The surface this antibody Fv covered on ThiS, a thiamine biosynthesis protein from a Gammaproteobacteria bacterium, ran from the glutamate-rich N-terminal strands, over a short helix and the loop after it, to a strand near the C-terminus. All structures and binding effects here came from model predictions, and experiments might show something different.

Target sequence: MQISVNGEEMEVSPGFTIGKLLNLLELTPERLAVEKNGMVISRKLLTKTTLEEGDKLEIVKAIGGG

Starting Fv: VH: QVQLVQSGAEVKKPGASVKVSCKVSGYSITDLNIHWVRQAPGKGLEWMGGFHPKYKVKIYAQKFQGRVTMTEDTSTDTAYMELSSLRSEDTAVYYCATFPRRDYEYDYDLPWGRGTLVTVSS VL: QSALTQPPSASGSPGQSVTISCTGTSSDIGGYDFVSWYQQHPGKAPKLMIYENSKRISGVPDRFSGSKSGNTASLTVSGLQAEDEADYYCSSFVRFRGSYVFGTGTKVTVL

Folding the sequences together gives this model.
């Protein structure tokens, strides 16, 4: 299935999670903000949130404790 | 040693597609980190995409906006890159390349293919 | 993602040292220790010289050294020889995109 991450197109397996994506990118969730399709995903939900065909992710460095 | 043997030069019209092959010998393709890089005549290197070895994820450069498809055939140890909706600015040499892995020590070369010239005539 | 910035050219006499800069951002060079350097002679494919900022590929002489400080990586070629005349490209992982970016390239001339 196709997703995009900060404008880069990615092809991932069905059932892929944001948690796996962060692990792939070697990013720690404590210092990040993640938006899926314009909606912020809380840090507590990142490992549980599955991706769907066409999902657009924005991952940015969070200011402060986020 | 690892060798990457690419398909021959191609001439295409605008709007067509091209599929470049890259046969791996000396290793299984599943053990390599294969990426695709192009170079327009007289210009620099431009990353097009690659396979990330973890989770078998494919990553494509945003510039191509879904025009690139990369596949691998493990039975023939061959990687493919297909570029669609060709434009004159897609005229370039297209390389397949082995990229280094993180936290790995290399005591041997990580080769590139010799390149495949794709010419898009207007 | 913009290309990493390199000087377009550099030159030195045999036996001198040449240093090539490669400037990016905290998203690429500054964000992870994964800068590579490639040498390309005319009509040839690029050859990986340096990976992970400073590690030399087997067979690369120790007169080639890589380093990084902040958002700038550097390749130093000491004891310059005629065969070092080539184009040199840096590359970096772009951490928040999972992608790679190359530098603009530097033509090294041996005088």
């Amino acid at each position: 299935m196709q997703i995009s991450v900060n404008g880069e197109e990615m092809e991932v397996s069905p059932g892929f999670t944001i948690g796996k994506l962060l692990n792939l990118l070697e990013l720690t969730p404590e210092r990040l903000a993640v938006e899926k399709n314009g909606m912020v995903i809380s840090r507590k939900l990142l490992t549980k949130t599955t991706l769907e065909e066409g999902d657009k992710l924005e991952i940015v460095k969070a200011i402060g404790g986020g | 040693q690892v060798q990457l043997v690419q398909s021959g030069a191609e001439v295409k019209k605008p709007g067509a597609s091209v599929k470049v092959s890259c046969k791996v010998s000396g290793y299984s393709i599943t053990d390599l980190n294969i990426h695709w890089v192009r170079q327009a005549p007289g210009k620099g290197l431009e990353w097009m995409g690659g396979f990330h070895p973890k989770y078998k994820v494919k990553i494509y450069a945003q510039k191509f906006q879904g025009r690139v498809t990369m596949t691998e055939d493990t039975s023939t140890d061959t990687a493919y890159m297909e570029l669609s909706s060709l434009r004159s600015e897609d005229t370039a040499v297209y390389y397949c390349a082995t990229f280094p892995r993180r936290d790995y020590e290399y005591d041997y070369d990580l080769p590139w293919g010799r390149g495949t010239l794709v010419t898009v005539s207007s | 993602q913009s290309a990493l910035t390199q000087p377009p050219s550099a030159s030195g006499s045999p036996g001198q040292s040449v240093t090539i800069s490669c400037t990016g951002t905290s998203s690429d060079i500054g964000g992870y220790d994964f800068v590579s350097w490639y040498q390309q002679h005319p009509g040839k494919a690029p050859k990986l010289m340096i990976y992970e900022n400073s590690k030399r590929i087997s067979g690369v002489p120790d007169r080639f050294s890589g380093s990084k400080s902040g958002n700038t990586a550097s390749l130093t070629v000491s004891g310059l020889q005629a065969e070092d005349e080539a184009d040199y490209y840096c590359s970096s992982f772009v951490r928040f995109r999972g992608s790679y970016v190359f530098g603009t390239g530097t033509k090294v001339t041996v005088l």

Numbering runs sequentially along each chain. Binder residues carry HC (heavy chain) or LC (light chain), and unprefixed residues belong to the target.

At the outset, CDR-H2 lay across Met10, Val12, Phe16 and Leu24, while HC Lys58 paired backbones with Glu11. CDR-L3 reached the hydrophobic patch around Leu27, and HC Arg102 and LC Arg97 formed salt bridges with Glu26 and Glu8, respectively. Each step was compared with the working design, the best one up to that point.

Step 1, HC K54Y with LC S99R, was inferior by the score. HC Lys54 in CDR-H2 had hydrogen-bonded to Asn23, and LC Ser99 in CDR-L3 had only grazed Glu8. An arginine near a glutamate sounds attractive, but the variant could not be placed reliably, and either edit might have been responsible.

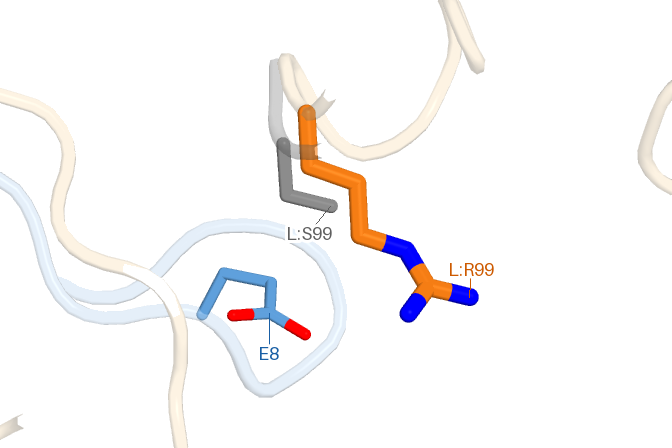
LC S99R beside Glu8, with the old side chain gray, the new one orange and the target's residues blue. The close-ups each come from a single predicted structure, whose polar contacts are dashed; the description keeps to bonds found in a majority of the models.

In step 2, HC Y55G with LC R95N, predicted affinity fell. HC Tyr55 had rested on Phe16, Lys20 and Leu24, while LC Arg95 had lain against Leu27 and bonded to the Glu26 backbone. No dependable binding mode emerged. Glycine has no ring to cover the helix, and asparagine lacks arginine's reach, so both could have hurt.

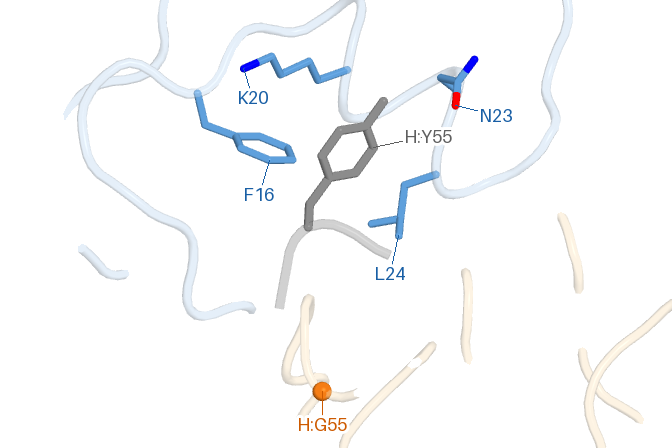
HC Y55G, overlaid on the earlier pose, with Phe16, Lys20, Asn23 and Leu24.

Step 3, HC R102Q with LC S99Q, was predicted to bind more weakly. Glutamine cannot reproduce the salt bridge from HC Arg102 in CDR-H3 to Glu26, which made that edit the more obvious suspect. However, the pose was uncertain, and the longer side chain at LC 99, beside Glu8, was not tested separately.

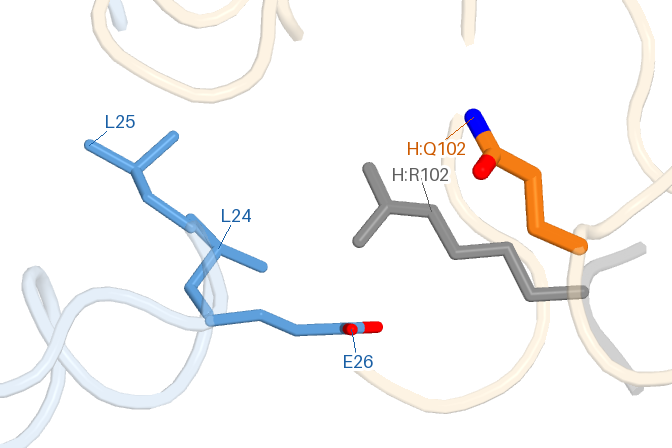
HC R102Q, overlaid on the earlier pose, near Leu24, Leu25 and Glu26.

Step 4, HC V57A with LC F96E, was expected to reduce affinity. HC Val57 had contacted Met10, Val12, Phe16 and Leu24. LC Phe96 had nestled against Leu27, Leu32, Ile59, Val60 and Lys61, with its backbone bonded to Asn6. The model settled on no clear complex, plausibly because a carboxylate is costly to bury in such a greasy patch.

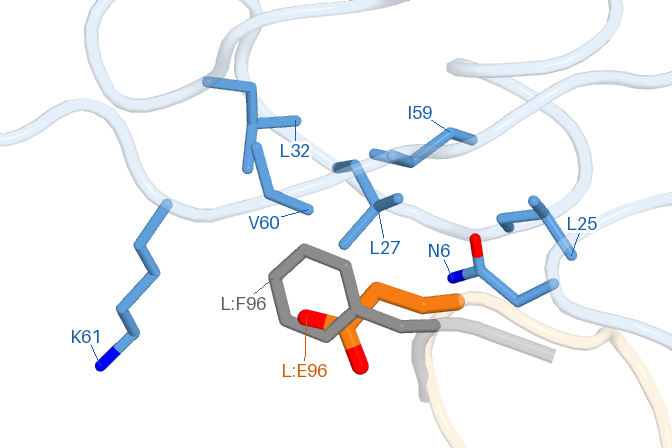
LC F96E among Asn6, Leu25, Leu27, Leu32, Ile59, Val60 and Lys61.

Step 5, HC H52Y/V57A, was superior by the score and became the working design. HC Tyr52 leaned on Leu24 as the histidine had, while HC Ala57 only brushed Glu11, Val12 and Leu24. HC Lys56 gained contact with Ser13, and HC Arg101 bonded to the Asn23 and Leu24 backbones, though framework HC Tyr60 let go of Glu9 and Glu11. A larger ring and a smaller neighbor may have reseated the loop, but neither earned the credit alone. The result also pointed toward LC F96E as the trouble in step 4.

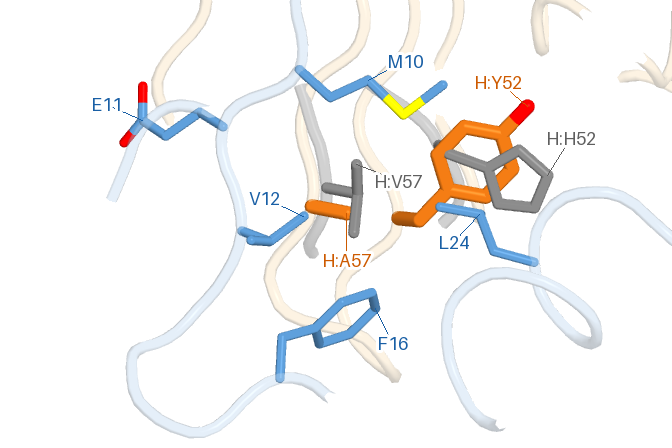
HC H52Y/V57A with Met10, Glu11, Val12, Phe16 and Leu24.

With HC A57K in step 6, predicted affinity fell sharply. The alanine had sat lightly against Val12 and Leu24, and the lysine variant had no trustworthy pose. A long, charged side chain probably did not fit this largely hydrophobic spot, even with Glu11 nearby.

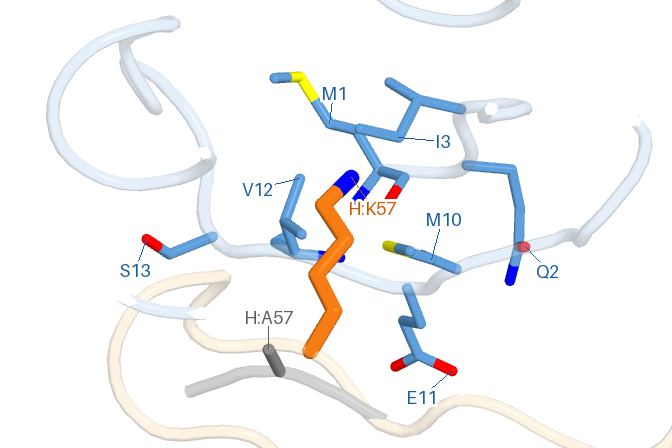
HC A57K, overlaid on the earlier pose, by Met1 to Ile3 and Met10 to Ser13.

Step 7, LC F93R, was predicted to bind much more tightly and was carried forward. LC Phe93 in CDR-L3 had simply rested against Leu25 and Glu26. Arginine kept the Leu25 contact, added a salt bridge to Glu26 and hydrogen-bonded to the Leu24 and Leu25 backbones, displacing HC Arg101 from the area. Nearby, the LC Gly98 backbone bonded to Glu8. Exposed carbonyls at a helix end, next to a glutamate, suit a positive hydrogen-bond donor, which likely explained the gain.

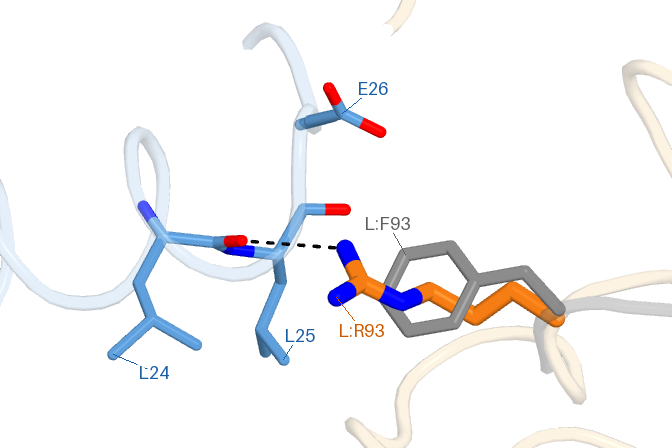
LC F93R with Leu24, Leu25 and Glu26.

Step 8, LC R97S/G98Y, was far inferior by the score. LC Arg97 had touched Glu8 and bonded to the Asn6 backbone, and LC Gly98 had held Glu8 through its own backbone. The variant's placement was unresolved. Losing a positive charge beside an acid, or forcing a ring into the loop, could each have done it.

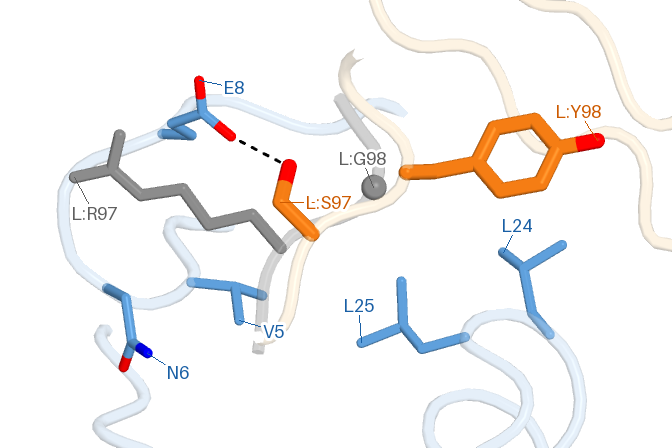
LC R97S/G98Y near Val5, Asn6, Glu8, Leu24 and Leu25.

LC G98K alone, in step 9, was expected to reduce affinity greatly. The backbone bond to Glu8 disappeared as the lysine reached Leu24 and Leu25 and formed a salt bridge with Glu26. Meanwhile LC Arg93 lost its bond to Leu24 and its packing on Leu25. The lysine apparently competed for a site already well served, and the loop may also have needed glycine's flexibility.

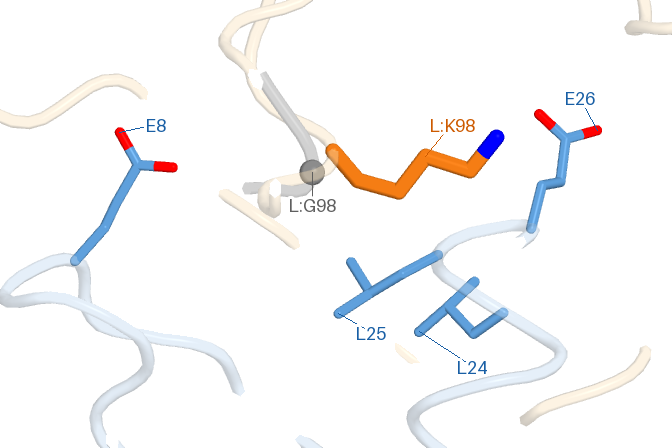
LC G98K with Glu8, Leu24, Leu25 and Glu26.

Step 10, HC A57L/I59F with LC G98Q, was predicted to bind far more weakly. All three edits added bulk: at HC Ala57 near Val12, at HC Ile59 against Glu8 and Met10, and at LC Gly98 by Glu8. No credible arrangement was found. Crowding would fit the single edits in steps 6 and 9, but HC I59F could not be judged separately.

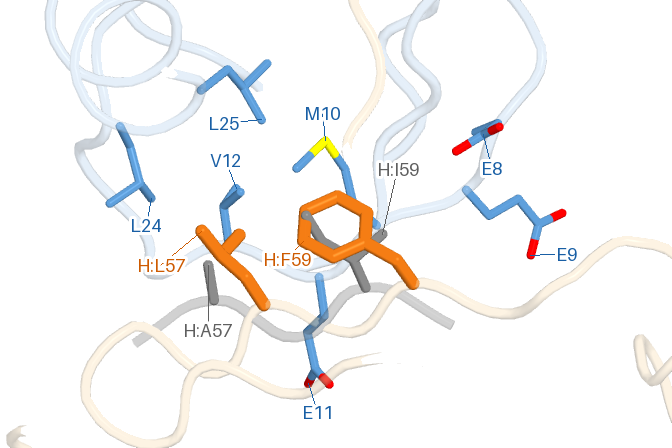
HC A57L/I59F alongside Glu8 to Val12, Leu24 and Leu25.

In step 11, HC Y55D with LC S99N, predicted affinity dropped. Aspartate still met Phe16 and Leu24 but lost the tyrosine's contacts with Lys20 and Asn23. LC Ser99 had by then been hydrogen-bonding to Glu8, which asparagine scarcely reached. Both edits thinned the interface, and a new backbone bond from HC Lys56 to Ser13 evidently did not compensate.

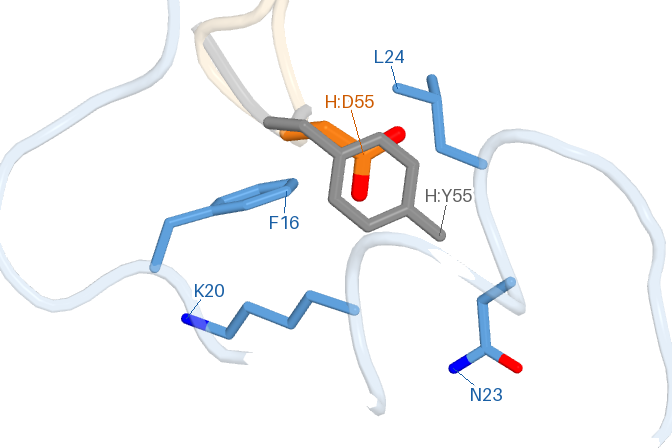
HC Y55D against Phe16, Lys20, Asn23 and Leu24.

Step 12, HC R101G, was inferior by the score. Both arginine and glycine made only glancing contact with Glu26, so direct contacts explained little. Elsewhere, HC Tyr55 slipped off Lys20 and LC Arg93 lost its bond to Leu25, while HC Lys58 gained a salt bridge to Glu11. Glycine may have loosened CDR-H3, or the positive charge may have helped from a distance.

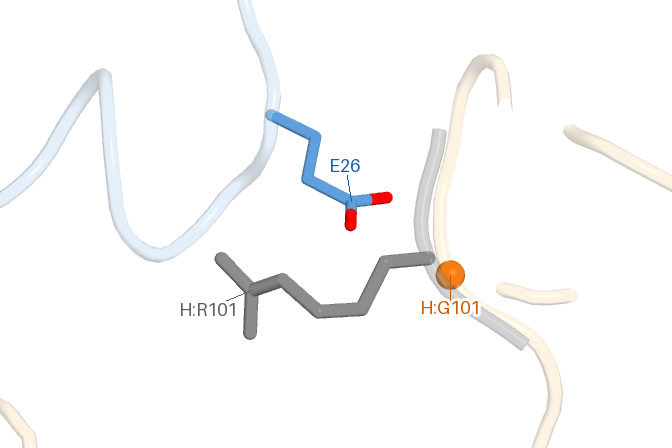
HC R101G near Glu26.

Step 13, HC L110V, was expected to reduce affinity. Neither side chain at this CDR-H3 position consistently met the target. CDR-H2 lost contacts with Glu8, Ser13 and Lys20 as others formed along Glu8 to Glu11, so any effect was presumably indirect.

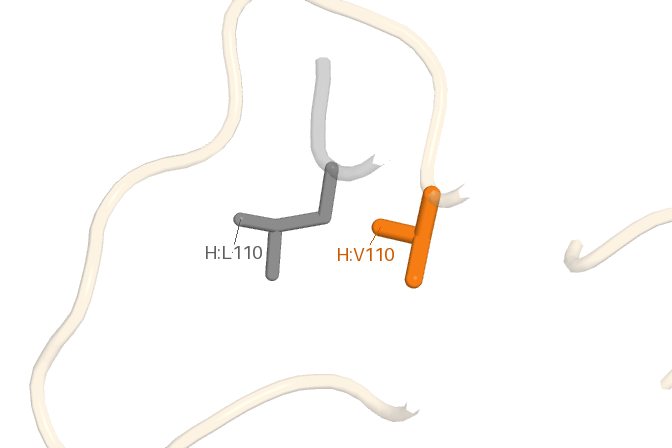
HC L110V, with no target residue close enough to draw.

Step 14, HC L110V with LC G31D/V94L, left predicted affinity about level, and the working design stayed. LC Asp31 in CDR-L1 formed a salt bridge with Lys61, where glycine had made no lasting contact, and LC Tyr32 settled against Leu32 and Lys61. HC Val110 and LC Leu94 stayed off the target. Lost bonds from LC Arg93 to Leu25 and LC Arg97 to Asn6 may have offset the gains.

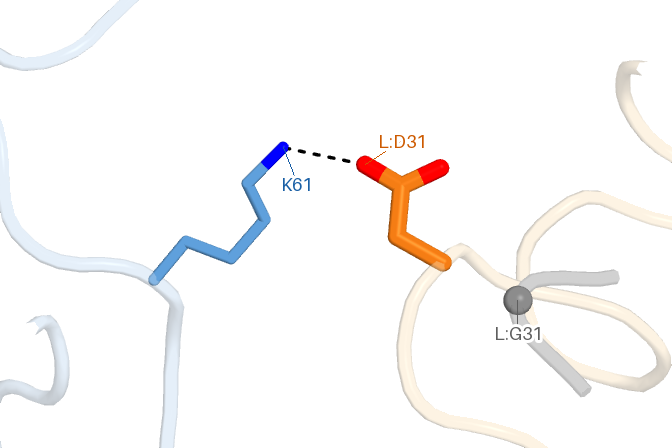
LC G31D with Lys61.

Step 15, HC Y106A/L110V with LC V94L, was predicted to bind more tightly and was kept. None of these positions held a stable target contact before or after. HC Arg101 regained its bonds to the Asn23 and Leu24 backbones and its contact with Glu26, while LC Arg93 released Leu25 but kept its salt bridge. Removing the CDR-H3 tyrosine may have let the loop resettle, but that edit was never isolated, and HC L110V alone had been unfavorable.

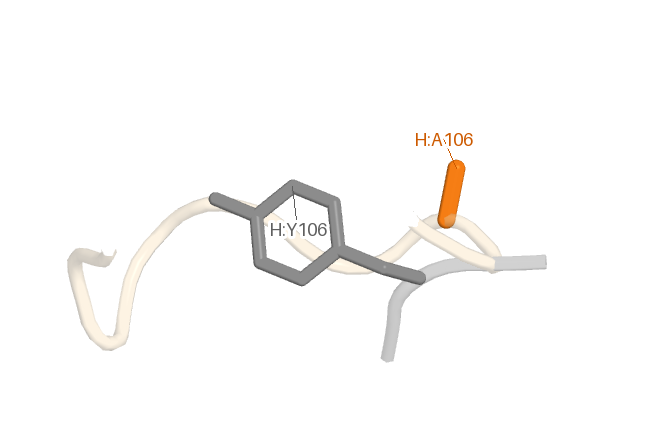
HC Y106A, with no target residue within drawing range.

That design was the best overall, carrying HC H52Y/V57A/Y106A/L110V and LC F93R/V94L. It was far superior to the start by the score, and its interface was modelled with confidence.

Final Fv: VH: QVQLVQSGAEVKKPGASVKVSCKVSGYSITDLNIHWVRQAPGKGLEWMGGFYPKYKAKIYAQKFQGRVTMTEDTSTDTAYMELSSLRSEDTAVYYCATFPRRDYEADYDVPWGRGTLVTVSS VL: QSALTQPPSASGSPGQSVTISCTGTSSDIGGYDFVSWYQQHPGKAPKLMIYENSKRISGVPDRFSGSKSGNTASLTVSGLQAEDEADYYCSSRLRFRGSYVFGTGTKVTVL

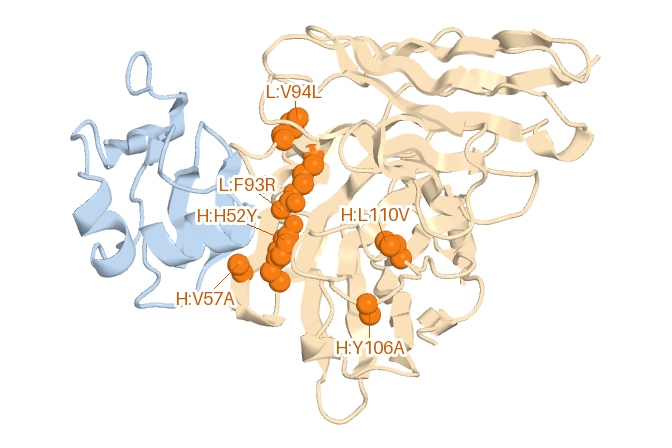
The final complex, with the target pale blue, the binder pale orange and side chains changed from the start as orange spheres.

For this target, the predictions favored positive hydrogen-bond donors around Glu26 and the neighboring helix end. Arginine at LC 93 had the clearest support, joined by those at HC 101 and, less certainly, HC 102 and LC 95. They also favored aromatic cover, with HC Tyr52 on Leu24, HC Tyr55 across Phe16 and the helix, and LC Phe96 on Leu27, Leu32, Ile59 and Val60, although that evidence came from combined edits. Along the N-terminal strands, the preferred design kept HC Lys58 paired with Glu11, HC Ile59 on Met10, and LC Arg97 and LC Ser99 beside Glu8, with a small residue at HC 57 and glycine at LC 98. The predictions argued against long side chains at those last two positions, acids in place of the aromatics at HC 55 and LC 96, and any new salt bridge that displaced a well-placed neighbor.